Interviewer: The target is autolysin from Clostridium, possibly just one domain of it: MMKMKKIALGLVTLSMVSILAPATQVYAYYETKKIVIHPVNLLGEQIHGNIEIDAKVVKSSNSDDGYYSFDDPEIQGYRGTKNRIEKISDFKQSNVIVLTEKYECINGTSDVDKKWAYENGNWYYRNINGVYSHGWDKINNTWYFFDAWTSAMKTGWIPWDNKWYYMQADGSMATNAYIGGYYVGSDGAMIS

The starting binder is a nanobody, numbered sequentially along its chain: QVQLVESGGGLVQAEGSLRLSCLVSGDASAVMDIGWYRQAPGKQREFVARIEANGSITYADSVRGRFTISKDNSKKTLYLQMGSLQPEDTAVYYCRLKLMTVYWGQGTQVTVSS

Predicted complex (target, then binder):
Amino acid sequence: MMKMKKIALGLVTLSMVSILAPATQVYAYYETKKIVIHPVNLLGEQIHGNIEIDAKVVKSSNSDDGYYSFDDPEIQGYRGTKNRIEKISDFKQSNVIVLTEKYECINGTSDVDKKWAYENGNWYYRNINGVYSHGWDKINNTWYFFDAWTSAMKTGWIPWDNKWYYMQADGSMATNAYIGGYYVGSDGAMIS
Amino acid sequence: QVQLVESGGGLVQAEGSLRLSCLVSGDASAVMDIGWYRQAPGKQREFVARIEANGSITYADSVRGRFTISKDNSKKTLYLQMGSLQPEDTAVYYCRLKLMTVYWGQGTQVTVSS
Repeated sequence: MMKMKKIALGLVTLSMVSILAPATQVYAYYETKKIVIHPVNLLGEQIHGNIEIDAKVVKSSNSDDGYYSFDDPEIQGYRGTKNRIEKISDFKQSNVIVLTEKYECINGTSDVDKKWAYENGNWYYRNINGVYSHGWDKINNTWYFFDAWTSAMKTGWIPWDNKWYYMQADGSMATNAYIGGYYVGSDGAMIS
Repeated sequence: QVQLVESGGGLVQAEGSLRLSCLVSGDASAVMDIGWYRQAPGKQREFVARIEANGSITYADSVRGRFTISKDNSKKTLYLQMGSLQPEDTAVYYCRLKLMTVYWGQGTQVTVSS
């Protein structure tokens, strides 16, 4: 929405004559303030050093609320948010205003961009923008199963469509094998 | 064991909106589909909307364009956003989850008045 032009945008001051008149008008006060952007991807990982920008501060005289208005700074290969609005109370009344801003990686939005990741004791298959596999997924010609809710790679016996499948220790679906006295066929389904 | 708890029902005027929630608890890792069904007084339970394991969504013709099904995986919660509600939408709405067996919630009453 607004450009980060320090002088042209941030120093708009309404006339004091309006304040002395009968209360028929509400005037907004404008200034700019330096803020620091902590840029992260959609997984919360920092993608660039912190960036100082000028943000417009907008406050209504009829409201205790105010806000910063800015565009996320440009970062090559990523898409930030334009016309960001951030309430002042969210900035915690400190001398150092740091905002964590999420950026989408431009080349990382599809299933072909997914990679294996080990997080918090579990394996996941996800792209850099936080799109996770869930349910059945065929990865490099091998079937895997991911928890429908947590997206964690599953091992062991999986019930599906009135059949049973076995996910091996590496997560791959077993085929044409005996597992604990039960046989799984070429499609992975337990036969006996 | 899996449990499904619906909430968000109530009384609403025609053309109004409601959002139903269904909280899923227990081991539901291998969900084949999850969805909403409804049963009006004196009628059989009927399908409303469903999300398949692969993310595919299906709606009953009577609600297509007015209702939206979604889920929030981090909260293990299924939603039904109902808009443009009419008196014929009055029913008990049930959450249904299919694993090896089918699980139903207790139902939440939706009443649409003129």

Where do they meet?

Designer: All structures and binding outcomes here are computational estimates, and none has been measured. The site is rich in aromatics, including the target's Phe145 and Trp160 in strands and Trp149 in a loop. Trp149 meets the binder's CDR1 and its framework residues Val24, Lys71, Asn73 and Lys76. The binder's CDR2 reaches Trp160, and its CDR3 reaches Pro159.

Interviewer: What happens when the binder takes Ser29Lys, Val31Thr and Ile34Arg?

Designer: Predicted affinity is far lower. Originally, the binder's Ser29 forms a backbone hydrogen bond with the target's Ala148, while Val31 and Ile34 lie against Trp149. This candidate has no reliable pose, so its contacts are unknown, but polar replacements may suit that indole ring poorly.

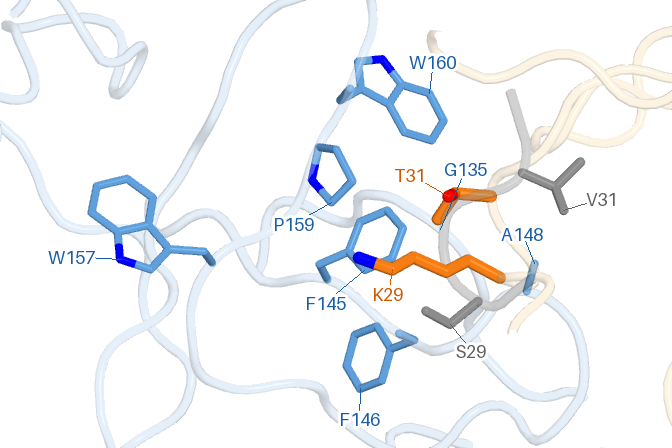
Val31Thr and Ser29Lys near the target's Phe145 and Ala148, with old side chains gray, new ones orange and target residues blue. Each close-up shows one of several predicted models, with close polar atoms joined by dashes; a bond that most other predictions lack is treated as absent in the text.

Interviewer: And Ala28Phe, Ser29Ile and Met100Asp?

Designer: The modelled interface deteriorates sharply, with no dependable placement. The binder's Met100 rests on the target's Pro159, Asn162 and Trp164, a largely nonpolar patch where a short, charged aspartate could be costly.

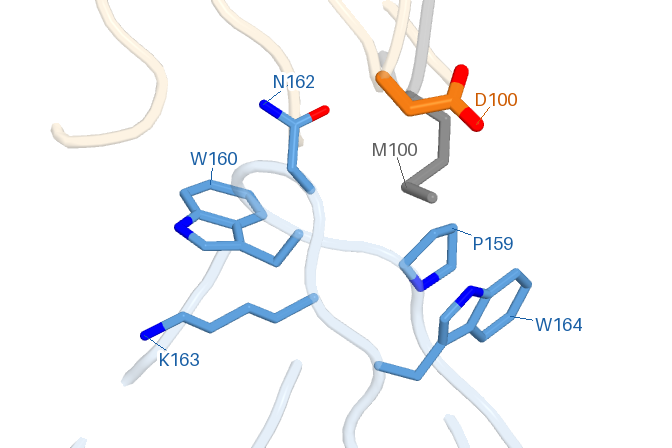
Met100Asp with the target's Pro159, Asn162 and Trp164.

Interviewer: What about Ser29Arg, Ala30Leu and Met100Phe?

Designer: They are predicted to diminish binding greatly. The binder's Ala30 touches the target's Phe145 and Pro159, and Ser29 touches Asp147. Leucine and arginine sound like suitable partners, but no convincing complex emerges to support that.

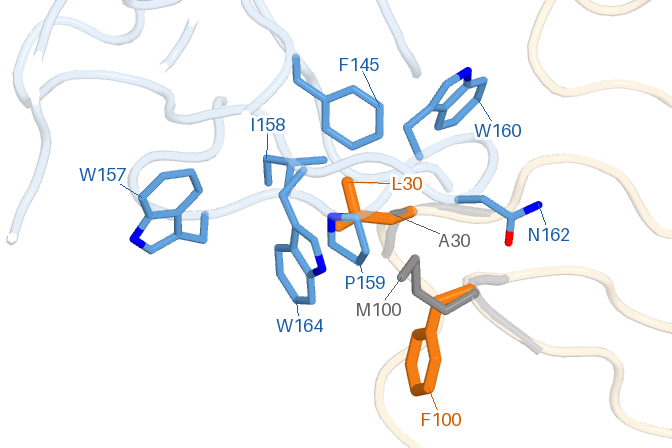
Met100Phe and Ala30Leu with the target's Phe145, Pro159 and Trp164.

Interviewer: How do Ala28Val, Val31Pro and Ala53Pro fare?

Designer: Predicted affinity is much lower, and the pose is unresolved. In the starting design, the binder's Ala28 backbone hydrogen-bonds to the target's Trp149, and Ala53 touches Trp160. Proline restricts the backbone, so these mutations may distort both CDR1 and CDR2.

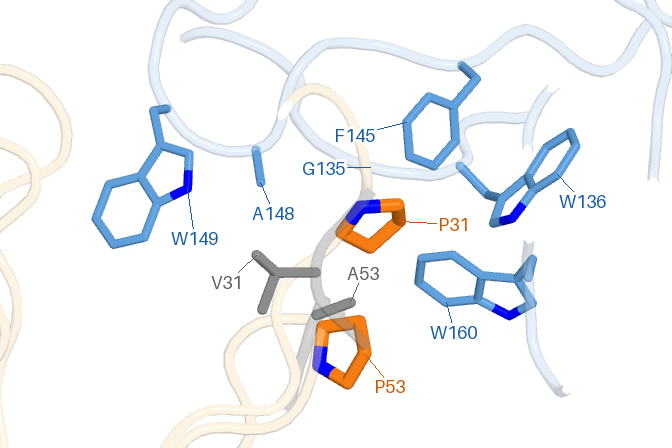
Val31Pro and Ala53Pro with the target's Trp149 and Trp160.

Interviewer: Suppose we take Ser29Ala, Ala30Leu and Ile34Thr.

Designer: The modelled interface deteriorates badly and settles nowhere clear. Alanine removes the binder's hydroxyl beside the target's Asp147, and threonine offers Trp149 less nonpolar surface than isoleucine does. Either could matter, as could the leucine.

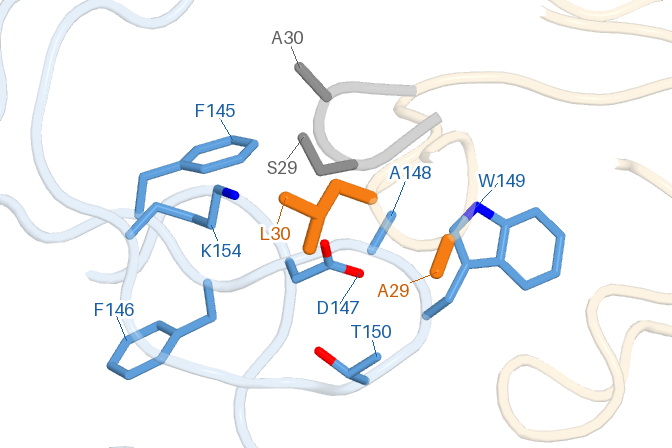
Ala30Leu and Ser29Ala with the target's Phe145, Asp147 and Ala148.

Interviewer: What do Ser29Tyr, Ala30Val and Ala53Asn do?

Designer: Together they are predicted to diminish binding severely. With no trustworthy pose, I can only suggest that tyrosine crowds the close approach of the binder's backbone to the target's Ala148.

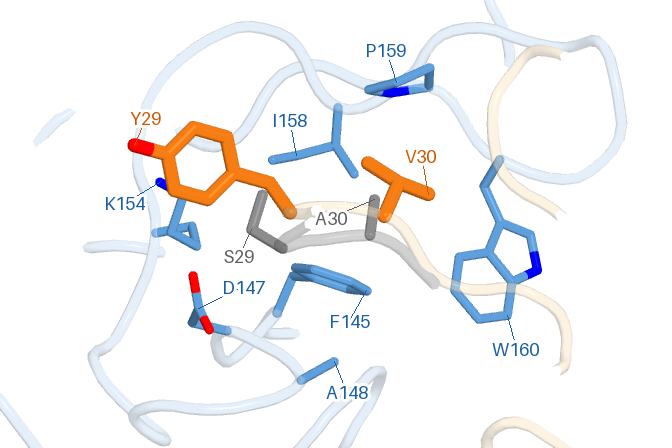
Ser29Tyr and Ala30Val with the target's Phe145, Asp147 and Ala148.

Interviewer: And Ser29Thr, Ile34Tyr and Met100Phe?

Designer: Predicted affinity is far lower, with the binder's position uncertain. Threonine keeps a hydroxyl, but the other mutations put rigid rings where aliphatic chains meet the target's Trp149 and Pro159. Their shapes may not fit.

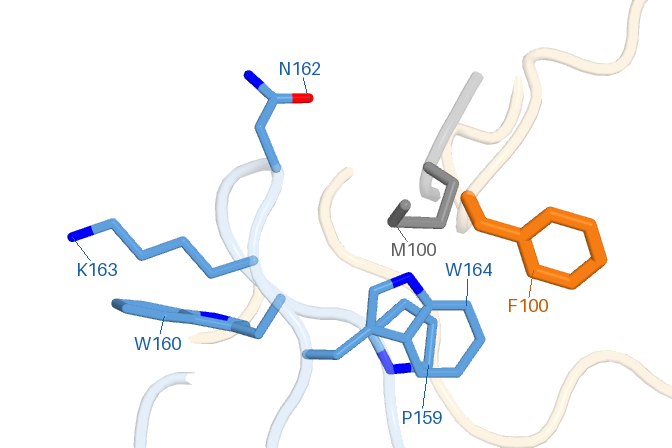
Met100Phe with the target's Pro159, Asn162 and Trp164.

Interviewer: What comes of Ala28Asp, Ala30Pro and Ile34Leu?

Designer: The modelled interface deteriorates markedly, leaving no credible contacts to read. Aspartate adds negative charge to the binder loop facing the target's Asp147, and proline could bend that loop away from Phe145.

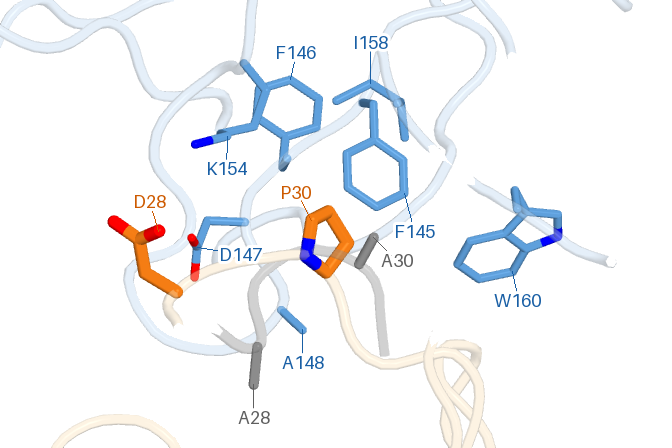
Ala30Pro and Ala28Asp with the target's Phe145, Asp147 and Ala148.

Interviewer: How about Ala28Thr, Ser29Leu and Ala30Asp?

Designer: This candidate's predicted affinity is much lower, and its pose is unclear. The binder's Ala30 lies against the target's Phe145 and Pro159, and neither can compensate for stripping water from a carboxylate, which may contribute.

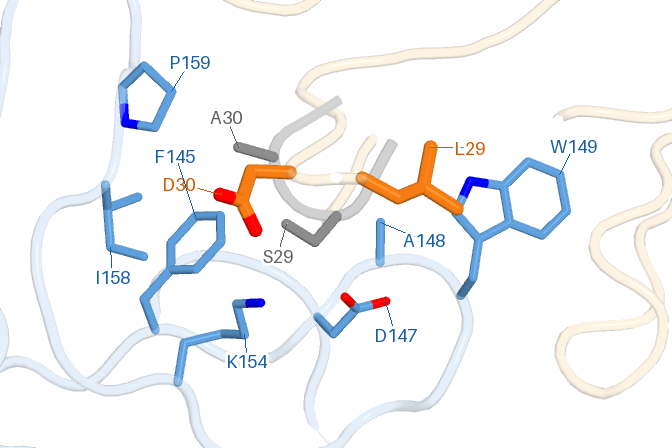
Ser29Leu and Ala30Asp with the target's Phe145, Asp147 and Pro159.

Interviewer: And Ser29Arg, Ala30Val and Val31Tyr?

Designer: They are predicted to diminish binding steeply. Three consecutive binder residues grow where CDR1 meets the target's Asp147, Phe145 and Trp149. No firm pose shows which, if any, is poorly accommodated.

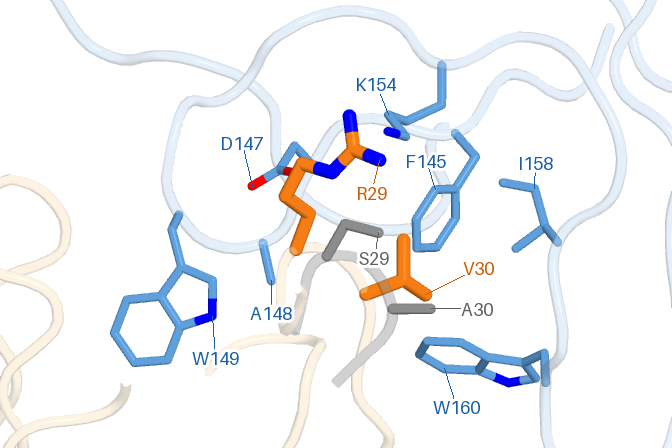
Ser29Arg and Ala30Val with the target's Phe145, Asp147 and Trp149.

Interviewer: What happens with Ala28Ile, Met32Tyr and Ala53His?

Designer: The modelled interface deteriorates heavily, without a reliable arrangement. The binder's Met32 and Ala53 both touch the target's Trp160, so two new rings might compete for space there.

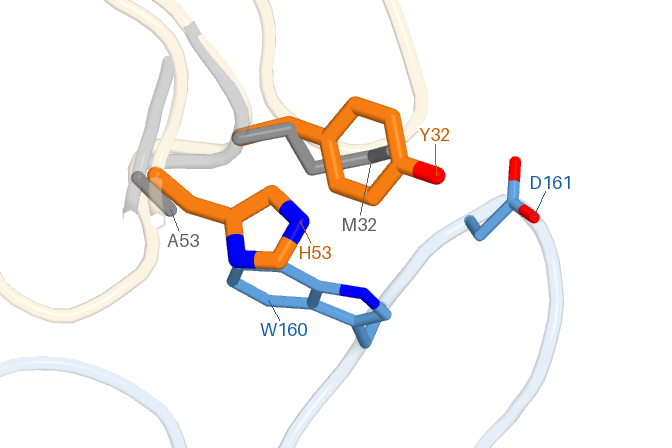
Ala53His and Met32Tyr with the target's Trp160 and Asp161.

Interviewer: And with Ala28Ser, Ser29Lys and Ile34Leu?

Designer: Predicted affinity is far lower. Two mutations are mild, and lysine could in principle pair with the target's Asp147, yet the model cannot place this binder. The original contacts don't readily explain a loss this large.

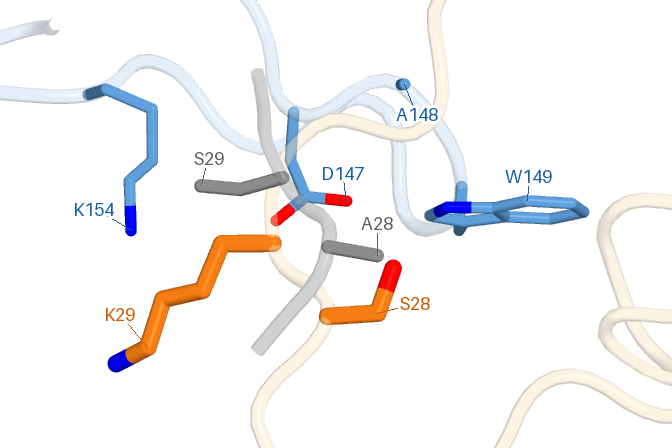
Ser29Lys and Ala28Ser with the target's Asp147, Ala148 and Trp149.

Interviewer: What about Met32Phe, Ile34Val and Met100Thr?

Designer: These are predicted to diminish binding, though less drastically. The pose is again uncertain. Shorter side chains at binder positions 34 and 100 may lose their reach to the target's Trp149 and Pro159.

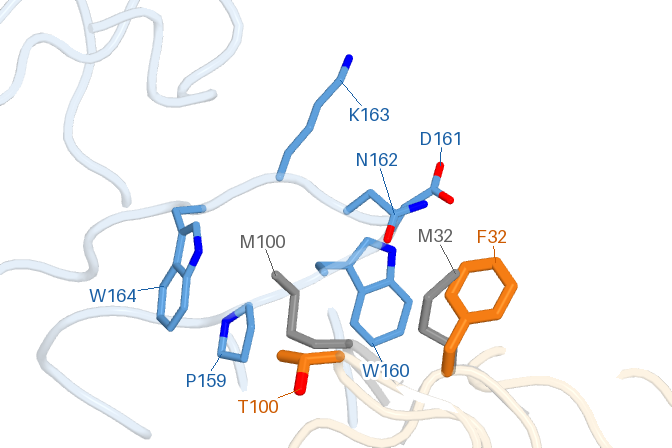
Met100Thr and Met32Phe with the target's Pro159, Trp160 and Trp164.

Interviewer: How do Met32Arg, Asp33Ser and Asn54Asp fare?

Designer: Predicted affinity is lower, so the starting design remains the running best. Of these binder residues, only Met32 holds steady contacts, with the target's Trp160 and Asp161. Arginine looks complementary to that aspartate, but no dependable pose supports a salt bridge.

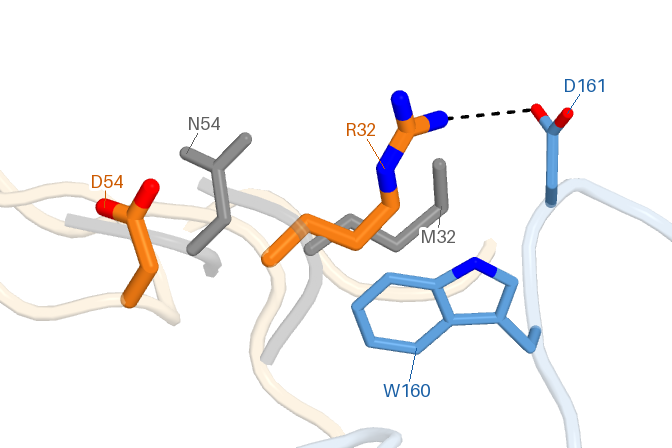
Met32Arg and Asn54Asp with the target's Trp160 and Asp161.

Interviewer: And Ala30Phe, Val31Met and Met32Glu?

Designer: They are predicted to boost binding greatly, and this candidate becomes the running best. The binder's Phe30 keeps alanine's contacts with the target's Phe145 and Pro159 and adds Lys154 and Ile158, suggesting that the ring covers surface a methyl cannot reach. Met31 retains Trp149 and adds Ala148. Glu32 still lies against Trp160 and now hydrogen-bonds to the backbone of Asp161, despite their like charges being close.

Elsewhere, the binder's Ser29 gains a hydrogen bond to the target's Asp147, while Ala28 loses its bond to Trp149. The three mutations arrive together, so none can take sole credit.

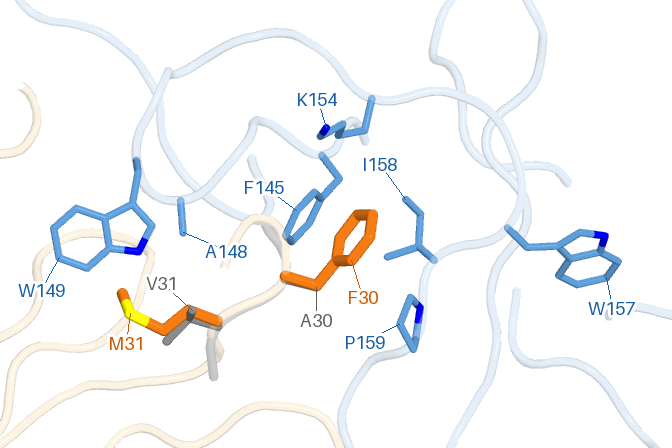
Ala30Phe and Val31Met with the target's Phe145, Trp149, Lys154, Ile158 and Pro159.

Interviewer: From there, what do Ala28Asp, Ser29Pro and Phe30Ile do?

Designer: The modelled interface deteriorates sharply and loses a clear pose. The binder's Ala28 only grazes the target, but Ser29 bonds to both Asp147 and Ala148. Proline has neither a hydroxyl nor a backbone NH to offer, and isoleucine may cover less than Phe30 does.

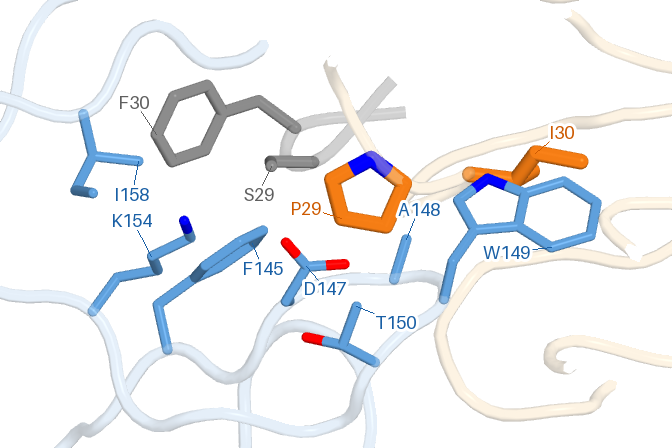
Phe30Ile and Ser29Pro with the target's Phe145, Asp147 and Ile158.

Interviewer: And Phe30Leu, Glu32Phe and Ile34Met?

Designer: Predicted affinity is much lower than for the running best, with no convincing placement. The binder gives up its ring against the target's Phe145 and the carboxylate that can bond to Asp161's backbone. Hydrophobicity alone seems a poor substitute.

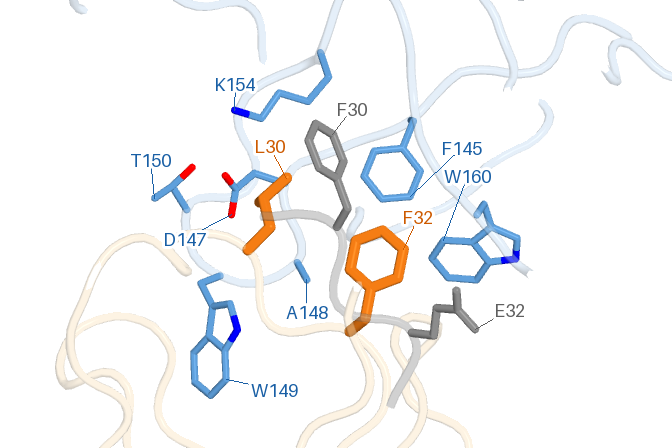
Phe30Leu and Glu32Phe with the target's Phe145, Lys154 and Trp160.

Interviewer: What about Ile57Thr, Met100Gln and Thr101Gly?

Designer: The modelled interface improves, and these mutations are kept. In the running best, the binder's Met100 touches only the target's Pro159, and the similarly long glutamine preserves that contact. Positions 57 and 101 make no steady contact before or after. The binder's Asn73 gains contact with the target's His134, while Ala53 leaves Trp160. The mutated residues' own contacts don't explain the gain, which may reflect a small shift in pose.

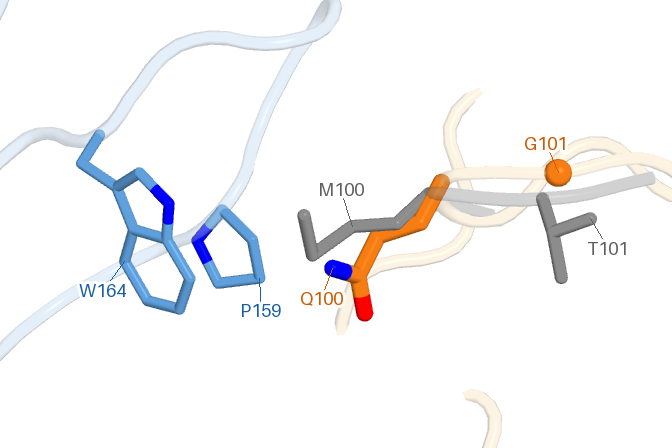
Met100Gln and Thr101Gly with the target's Pro159 and Trp164.

Interviewer: Which design is best overall?

Designer: That one, carrying Ala30Phe, Val31Met, Met32Glu, Ile57Thr, Met100Gln and Thr101Gly. Its predicted affinity is far higher than the starting design's, although confidence in the interface is only moderate.

Its sequence is: QVQLVESGGGLVQAEGSLRLSCLVSGDASFMEDIGWYRQAPGKQREFVARIEANGSTTYADSVRGRFTISKDNSKKTLYLQMGSLQPEDTAVYYCRLKLQGVYWGQGTQVTVSS

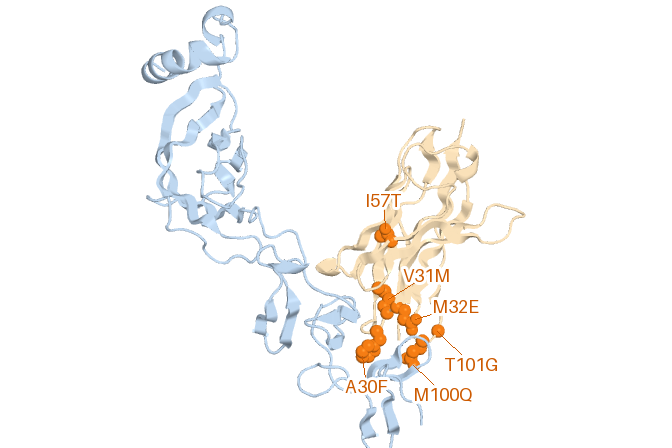
The whole final complex, with the target pale blue, the binder pale orange and side chains that differ from the start as orange spheres.

Interviewer: So what does this target want from a binder?

Designer: The predictions favor an interface carried by CDR1 and the neighboring framework. At binder position 29, that means a small serine, bonding to the target's Asp147 and Ala148. At 30, it means an aromatic ring across Phe145, Lys154, Ile158 and Pro159. At 32, they favor a glutamate that lies along Trp160 and bonds to Asp161's backbone, and at 100, a long, uncharged side chain against Pro159.

The target's Trp149 is surrounded by the binder's nonpolar Val24, Met31 and Ile34, together with Lys71, Asn73 and Lys76. In the final model, Lys71 also hydrogen-bonds to the target's Ala148 backbone, and Asn73 to His134.

The predictions argue against replacing the binder's Ser29 or Ile34, putting proline in CDR1, trading Phe30 for an aliphatic residue, placing a ring at 32, or choosing residues by charge pairing alone. Every candidate combines several mutations, so these preferences remain inferences about individual positions.